Researcher: The target is a dinitrogenase iron-molybdenum cofactor biosynthesis domain-containing protein from Spirochaetales.

Its sequence is: MADKEKTVESSPSKYRVAVASTDGESVNIHYGKSNLFYIYYVDDETGYDLVEKRSVTPVCQDGSHVKSDMEESVKQFKDCKYVVASRIGAGALQALTSSGIISMELPGSIDDAILKVWKYNRVQGLFSNLQSE

The starting minibinder is: NPSMRESKTSMADMEMYKRMLLKSMTPSQQRILEKAFAKFARKNAGKLVSIAEMEGFFEEVVRLIKAQ

Modelled complex:
């Protein structure tokens, strides 16, 4: 009867955000052109922390990419609720959405982008929680 | 590093936030959000918005959902 920690850590108020960035400070690159994503853990009550720098193969390269590459690309973010880039093409948007990942075009500082994601997540959570059951 | 609880947001940024939210919402959710934003904008016209004011906005959204 003492296993309470497993249920507390699965709250929708705690989630991961993947941010496309070349410098770890700004959202400054197109989703499909980025080879680097900064993964943030966001907790509605305590703030956010960088938890991973994730290297990826850019999906938007001339001559070698097919539609299945986009679907494989989004699997790299299955642990993330949100993906943030300066631009997100229609194919990437469709693939991310189909995988249940919310994507946002939020150029500017990463700090400002995370704040915008947090505000969005708070409202999304209100509708989800109050409309369940 | 910056605490989200110490952040302040302009009303212009709140308008961009409103547009972003509405894109993802059903028509009934949009009506709730528009009402909450209208009340919030009247209360905070021309001011920077703290997290404390944002909590008031979230509470109004809850109230409107429950009033359906």
């Amino acid at each position: 009867m003492a296993d309470k920690e497993k249920t507390v850590e699965s709250s929708p108020s705690k989630y991961r955000v993947a941010v496309a960035s070349t410098d770890g400070e700004s959202v400054n690159i197109h989703y499909g052109k980025s080879n680097l994503f900064y993964i943030y853990y966001v907790d509605d009550e305590t703030g956010y922390d960088l938890v991973e720098k994730r290297s990826v193969t850019p999906v938007c390269q001339d001559g070698s990419h097919v539609k299945s590459d986009m679907e494989e690309s989004v699997k790299q973010f299955k642990d993330c609720k949100y993906v943030v880039a300066s631009r997100i093409g229609a194919g990437a948007l469709q693939a991310l959405t189909s995988s249940g990942i919310i994507s946002m075009e939020l150029p500017g500082s990463i700090d400002d982008a995370i704040l915008k994601v947090w505000k969005y997540n708070r409202v999304q959570g209100l509708f989800s929680n109050l409309q369940s059951e | 590093n910056p605490s989200m609880r110490e952040s302040k947001t302009s009303m212009a940024d709140m308008e961009m936030y409103k547009r972003m939210l509405l894109k993802s919402m059903t028509p009934s959710q949009q009506r709730i959000l528009e009402k909450a934003f209208a009340k919030f904008a009247r209360k905070n016209a021309g001011k920077l918005v703290s997290i404390a004011e944002m909590e008031g906005f979230f509470e109004e959204v809850v109230r409107l959902i429950k009033a359906q």

Modeller: All structures and binding effects here are predictions rather than measurements, and they may be mistaken.

Researcher: What does Glu55Asp do in the binder's third helix?

Modeller: It ranks lower than the starting design, which remains the parent. Glu55 forms a salt bridge with target Arg122, whereas Asp55 makes no lasting contact. Aspartate keeps the charge but is one methylene shorter, so it probably falls short in this pose.

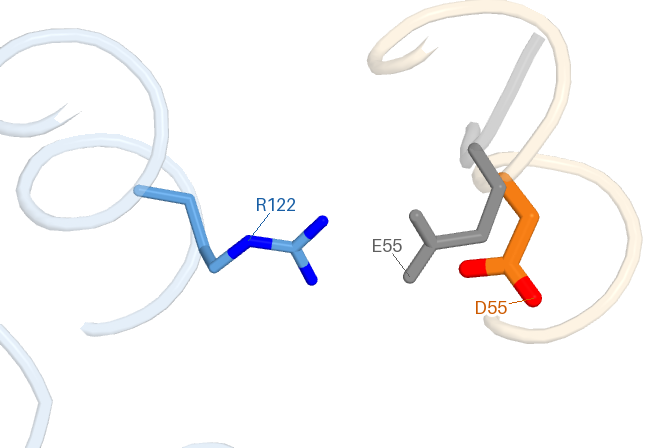
Binder mutation Glu55Asp beside target Arg122, with the old side chain in gray, the new one in orange and the target in blue. In every panel, a dashed line is a polar contact in that particular model; the discussion ignores those that don't recur across predictions.

Researcher: And Pro2Ala, in the binder's N-terminal loop?

Modeller: It ranks about level with the parent and is not kept. Pro2 only grazes target Tyr48 and Asp111. Ala2 rests against Tyr48 and forms a backbone-to-backbone hydrogen bond with it, but the closer contact brings no predicted gain.

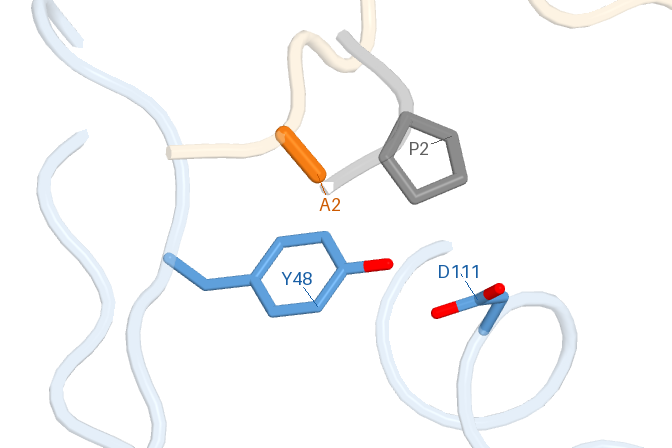
Binder mutation Pro2Ala with target Tyr48 and Asp111.

Researcher: How does Tyr17Arg fare in the first helix?

Modeller: It is computed to be unfavorable. Tyr17 lies against target Lys119 and hydrogen-bonds to its backbone. The mutant cannot be placed reliably, so its contacts are unknown. One possibility is that arginine's positive charge is unwelcome near target Lys116 and Lys119.

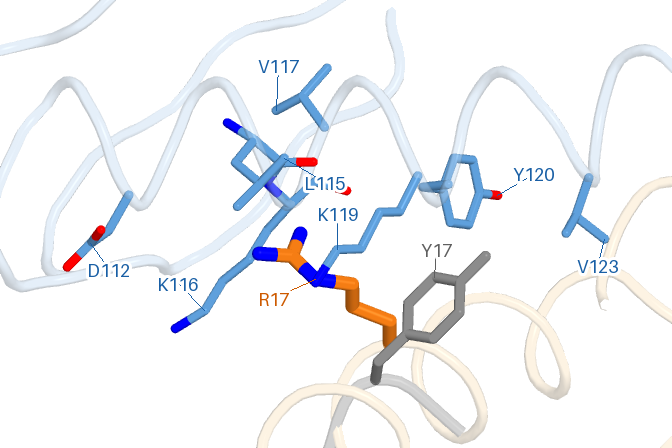
The Tyr17Arg mutant laid onto the parent's pose, with target residues including Lys116, Lys119 and Tyr120.

Researcher: What about Glu55Pro in the third helix?

Modeller: It ranks far lower. The mutation removes the carboxylate that pairs with target Arg122, and no trustworthy pose emerges. Proline also lacks the backbone hydrogen that a helix uses for bonding, so it may distort this segment.

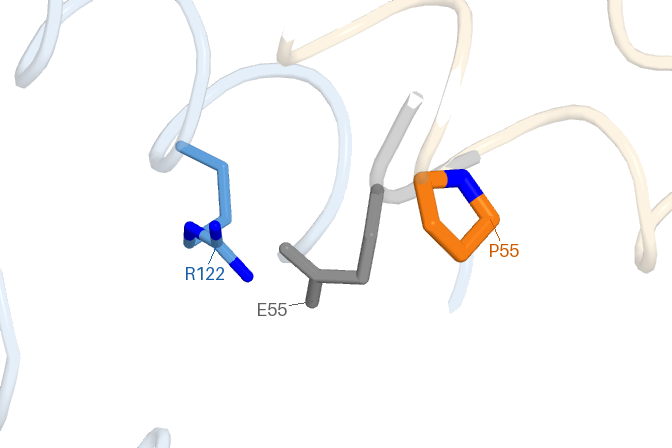
Binder mutation Glu55Pro with target Arg122.

Researcher: What happens with Tyr17Phe in the first helix?

Modeller: It is computed to be favorable and becomes the parent. Without the hydroxyl, the hydrogen bond to the backbone of target Lys119 disappears, but the ring now lies against both Lys119 and target Tyr120. A purely nonpolar ring may settle better between the lysine's carbon chain and its aromatic neighbour.

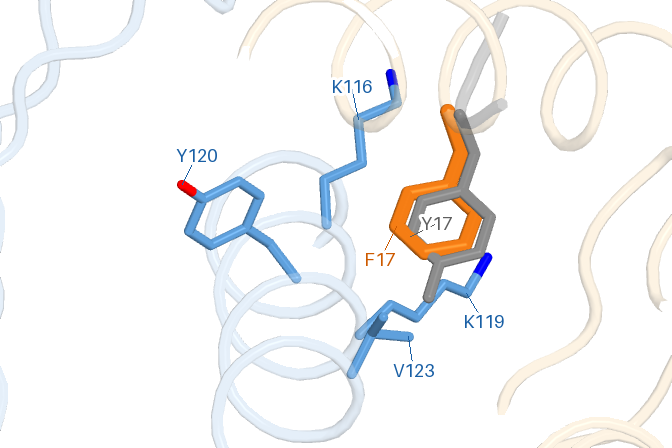
Binder mutation Tyr17Phe with target Lys116, Lys119, Tyr120 and Val123.

Researcher: With Phe17 in place, what does Glu55Pro do?

Modeller: It ranks lower than the new parent. The salt bridge to target Arg122 goes, and Pro55 has no stable contact. Elsewhere, binder Met4 leaves target Tyr48 and Trp118, and binder Thr9 loses its hydrogen bond to target Lys119. Binder Asp13 gains a salt bridge to target Lys116, and binder Val49 a backbone hydrogen bond to Lys119, but these apparently do not compensate.

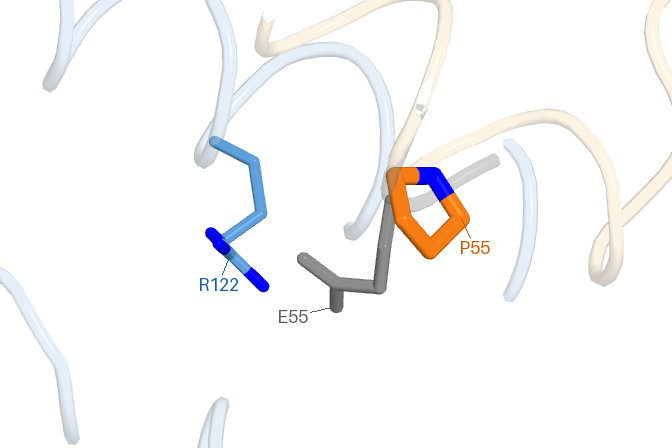
Binder mutation Glu55Pro shown beside target Arg122.

Researcher: And Ser24Asn, at the end of the first helix?

Modeller: The ranking is essentially unchanged, so serine stays. Both side chains touch target Tyr120, but only serine hydrogen-bonds to it. Binder Met20 also gains contact with target Lys116, so the lost bond may be either minor or offset.

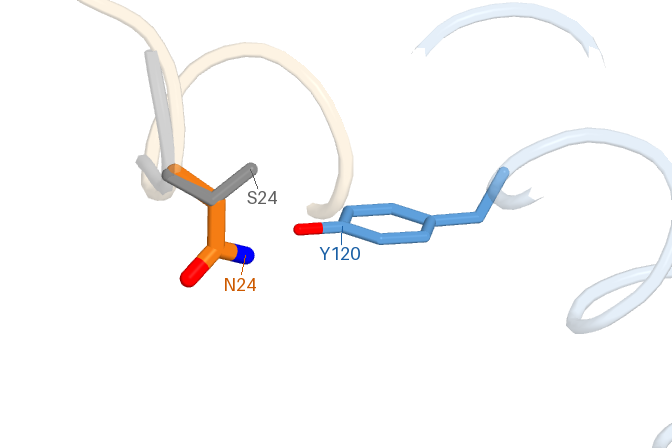
Binder mutation Ser24Asn with target Tyr120.

Researcher: How about Met25Ile in the loop that follows?

Modeller: It is computed to be unfavorable. Both residues sit against target Phe127, so the contacts do not explain the drop. Flexible methionine may follow the ring's surface better than branched isoleucine.

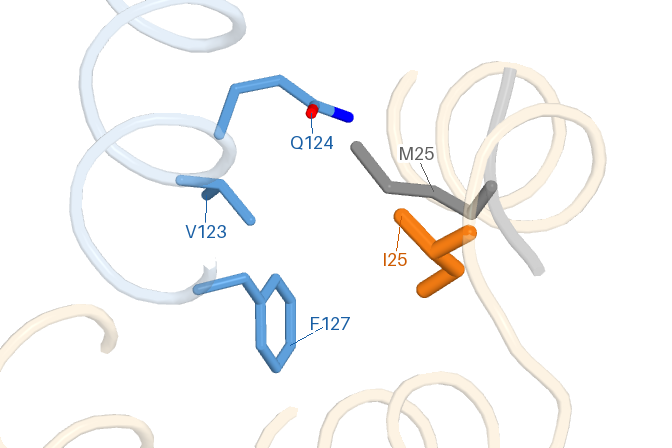
Binder mutation Met25Ile with target Val123, Gln124 and Phe127.

Researcher: What does Asn1Pro do at the binder's N-terminus?

Modeller: It is computed to be neutral and is not carried forward. Asn1 touches target Tyr48 and Asp49, hydrogen-bonding to Asp49 and to the Tyr48 backbone. Pro1 holds none of these contacts, which suggests they contribute little.

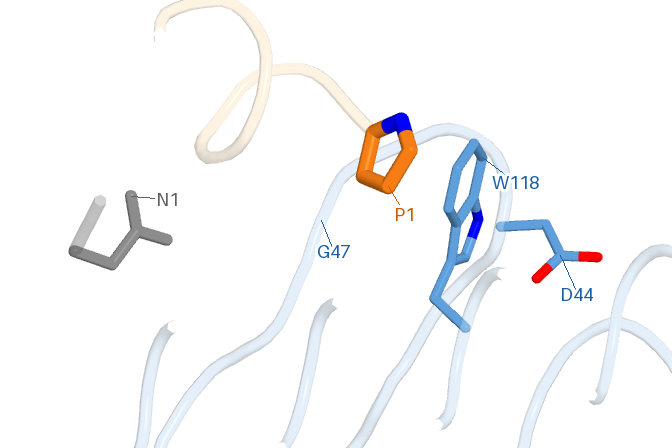
Asn1Pro, with the parent laid onto the mutant's pose, near target Asp44, Gly47 and Trp118.

Researcher: And Lys66Leu, near the end of the third helix?

Modeller: It ranks lower. Lys66 just brushes target Leu130, and Leu66 finds no consistent partner. So small a contact hardly accounts for the result, though lysine may suit a largely exposed position better.

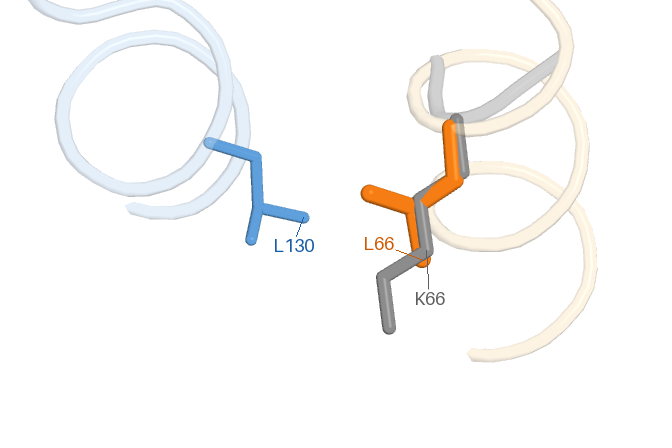
Binder mutation Lys66Leu with target Leu130.

Researcher: How does Pro2Phe fare in the N-terminal loop?

Modeller: It ranks about the same, and proline stays. In this parent Pro2 leans on target Tyr48, while Phe2 meets target Thr46 instead. Like alanine, the large ring changes the local contacts without a predicted benefit.

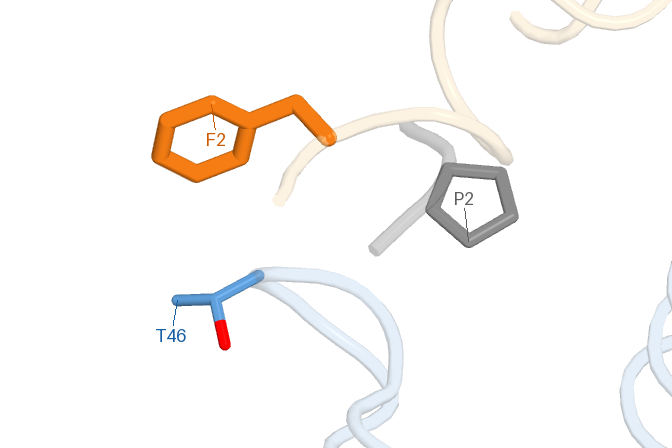
Pro2Phe, with the parent laid onto the mutant's pose, beside target Thr46.

Researcher: What about Phe17Asp in the first helix?

Modeller: It is computed to be neutral, so Phe17 is retained. Asp17 gives up the ring's contact with target Tyr120, still touches target Lys119, and forms salt bridges with target Lys116 and Lys119. Binder Met20 moves from target Met104 and Tyr120 to Lys116, binder Met25 reaches target Val123, and binder Thr9 loses its hydrogen bond to Lys119. Charge pairing seems to make up for lost packing, which would also fit arginine's poorer showing here.

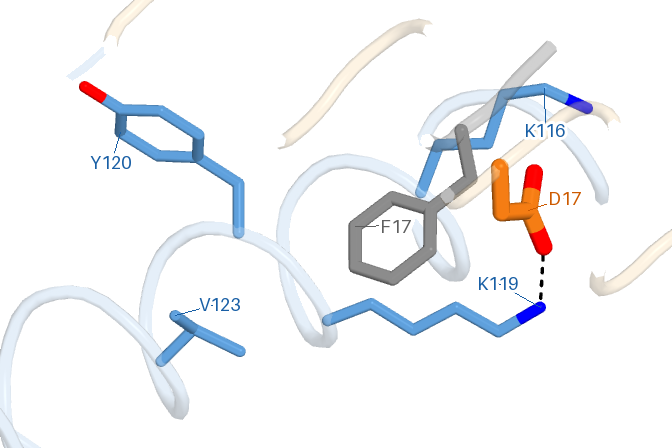
Binder mutation Phe17Asp with target Lys116, Lys119, Tyr120 and Val123.

Researcher: And Met4Glu in the N-terminal loop?

Modeller: It ranks alongside the parent and is not adopted. Met4 nestles against target Gly47, Tyr48 and Trp118, while Glu4 has no persistent contact. Binder Asn1 picks up Gly47, and binder Phe58 loses target Leu126. The methionine's packing looks substantial, yet appears dispensable.

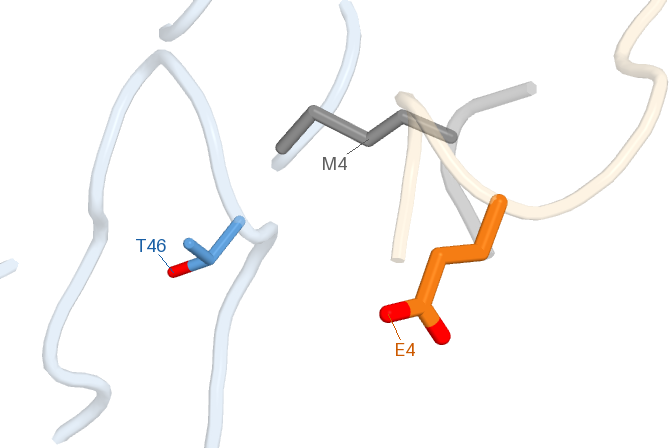
Met4Glu, with the parent laid onto the mutant's pose, near target Thr46.

Researcher: What does Leu21Met do in the first helix?

Modeller: This mutant ranks lower. Either side chain contacts target Tyr120 and Val123, so no lost partner explains it. Leucine may fit the space more snugly, with less flexibility to give up on binding.

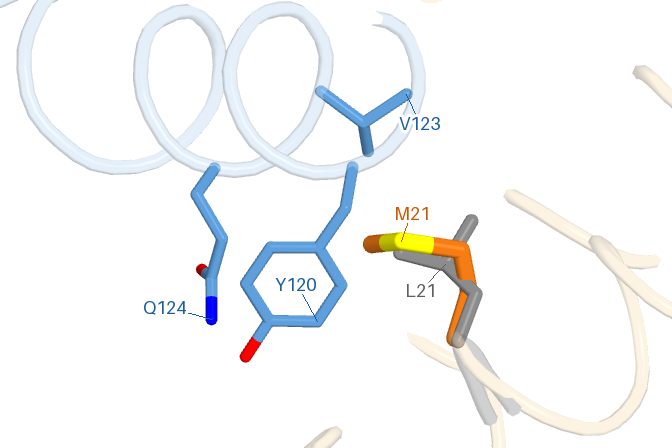
Binder mutation Leu21Met with target Tyr120, Val123 and Gln124.

Researcher: How about Ile65Val in the third helix?

Modeller: It is computed to be unfavorable. Ile65 spans target Leu126, Phe127 and Leu130. Valine, one carbon smaller, keeps Phe127 and Leu130 but misses Leu126, probably leaving this hydrophobic patch less well covered.

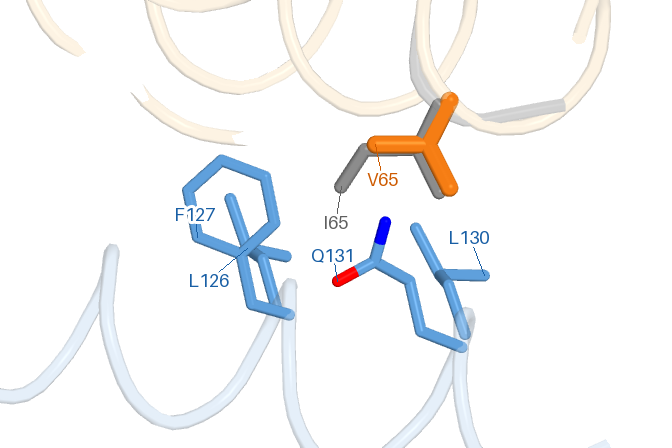
Binder mutation Ile65Val with target Leu126, Phe127, Leu130 and Gln131.

Researcher: And Leu64Lys, next to it?

Modeller: It ranks far higher and becomes the parent. Neither Leu64 nor Lys64 holds a contact with the target, but the pose shifts. Binder Arg5 now lies against target Trp118, although close to the like charge of target Arg122, and the backbone of binder Lys8 hydrogen-bonds to target Lys119. Binder Ser24 loses its hydrogen bond to target Tyr120, and binder Gln29 and Ile32 leave target Phe127. These exchanges do not clearly explain so large a gain. The effect is presumably indirect, perhaps because lysine prefers water and alters how the helices settle.

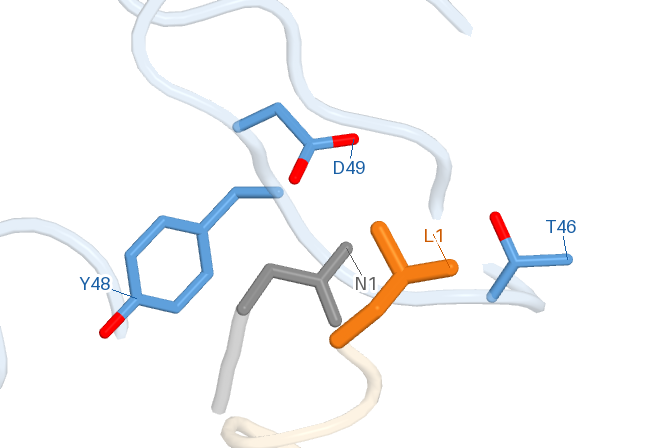
Binder mutation Asn1Leu with target Thr46, Tyr48 and Asp49.

Researcher: Going back to the parent as it stands just before Leu64Lys, what does Asn1Leu do at the N-terminus?

Modeller: It ranks about level with that parent, so Asn1 is kept when Leu64Lys follows. Leucine cannot make asparagine's side-chain hydrogen bonds to target Tyr48 and Asp49, and only skims target Thr46 and Tyr48. As with proline, losing those bonds has no evident predicted cost.

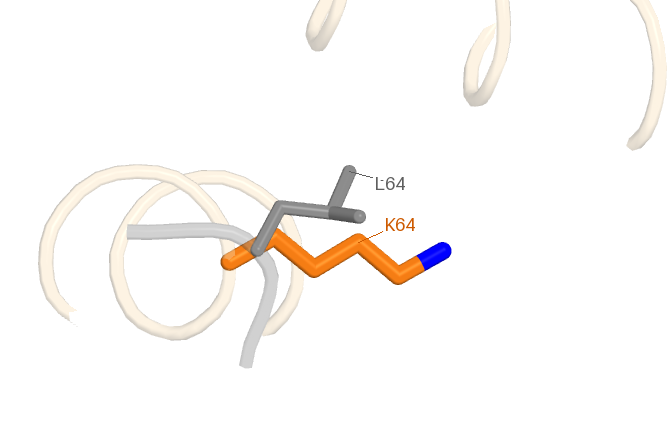
Leu64Lys, with the previous parent laid onto the new pose and no target residue close enough to draw.

Researcher: With Phe17 and Lys64 in place, what does Glu55Asp do?

Modeller: It is computed to be neutral, and glutamate stays. This time Asp55 keeps the salt bridge to target Arg122. Binder Arg5 also pairs with target Asp44, and binder Ile51 touches Arg122. The shifted pose may bring the shorter side chain within reach, suggesting that the bridge matters more than which acid supplies it.

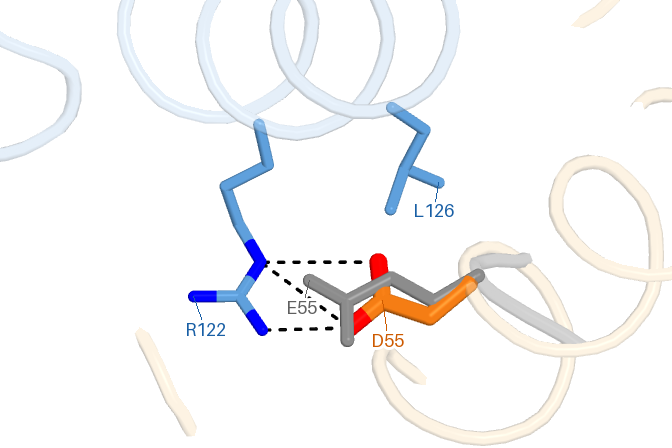
Binder mutation Glu55Asp with target Arg122 and Leu126.

Researcher: Which design ranks highest overall?

Modeller: The one carrying Tyr17Phe and Leu64Lys, which ranks far higher than the start and has a confidently predicted interface.

Its sequence is: NPSMRESKTSMADMEMFKRMLLKSMTPSQQRILEKAFAKFARKNAGKLVSIAEMEGFFEEVVRKIKAQ

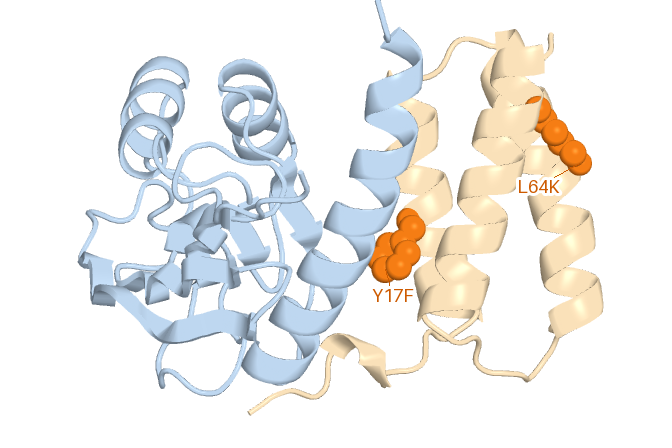
The final complex, with the target in pale blue, the binder in pale orange, and the Tyr17Phe and Leu64Lys side chains as orange spheres.

Researcher: What does this target want from a binder?

Modeller: The predictions favor hydrophobic cover for the target helix bearing Trp118, Tyr120, Val123, Leu126, Phe127 and Leu130. On the binder they prefer leucine at 21, methionine at 25 and isoleucine at 65, where even conservative replacements rank lower. Binder Met20, Ile51, Met54, Phe58, Val61 and Val62 add to that surface, though no mutant tests them.

Near the target's positive side chains, they favor an acid at binder position 55 that reaches Arg122, and phenylalanine or aspartate at 17, beside Lys116 and Lys119. They also prefer lysine to leucine at binder positions 64 and 66, off the interface or at its edge. Binder positions 1, 2 and 4 tolerate the mutations tried without gaining from them. The things to avoid are arginine at 17, proline at 55, and trimming a side chain until it no longer reaches its partner, as with valine at 65.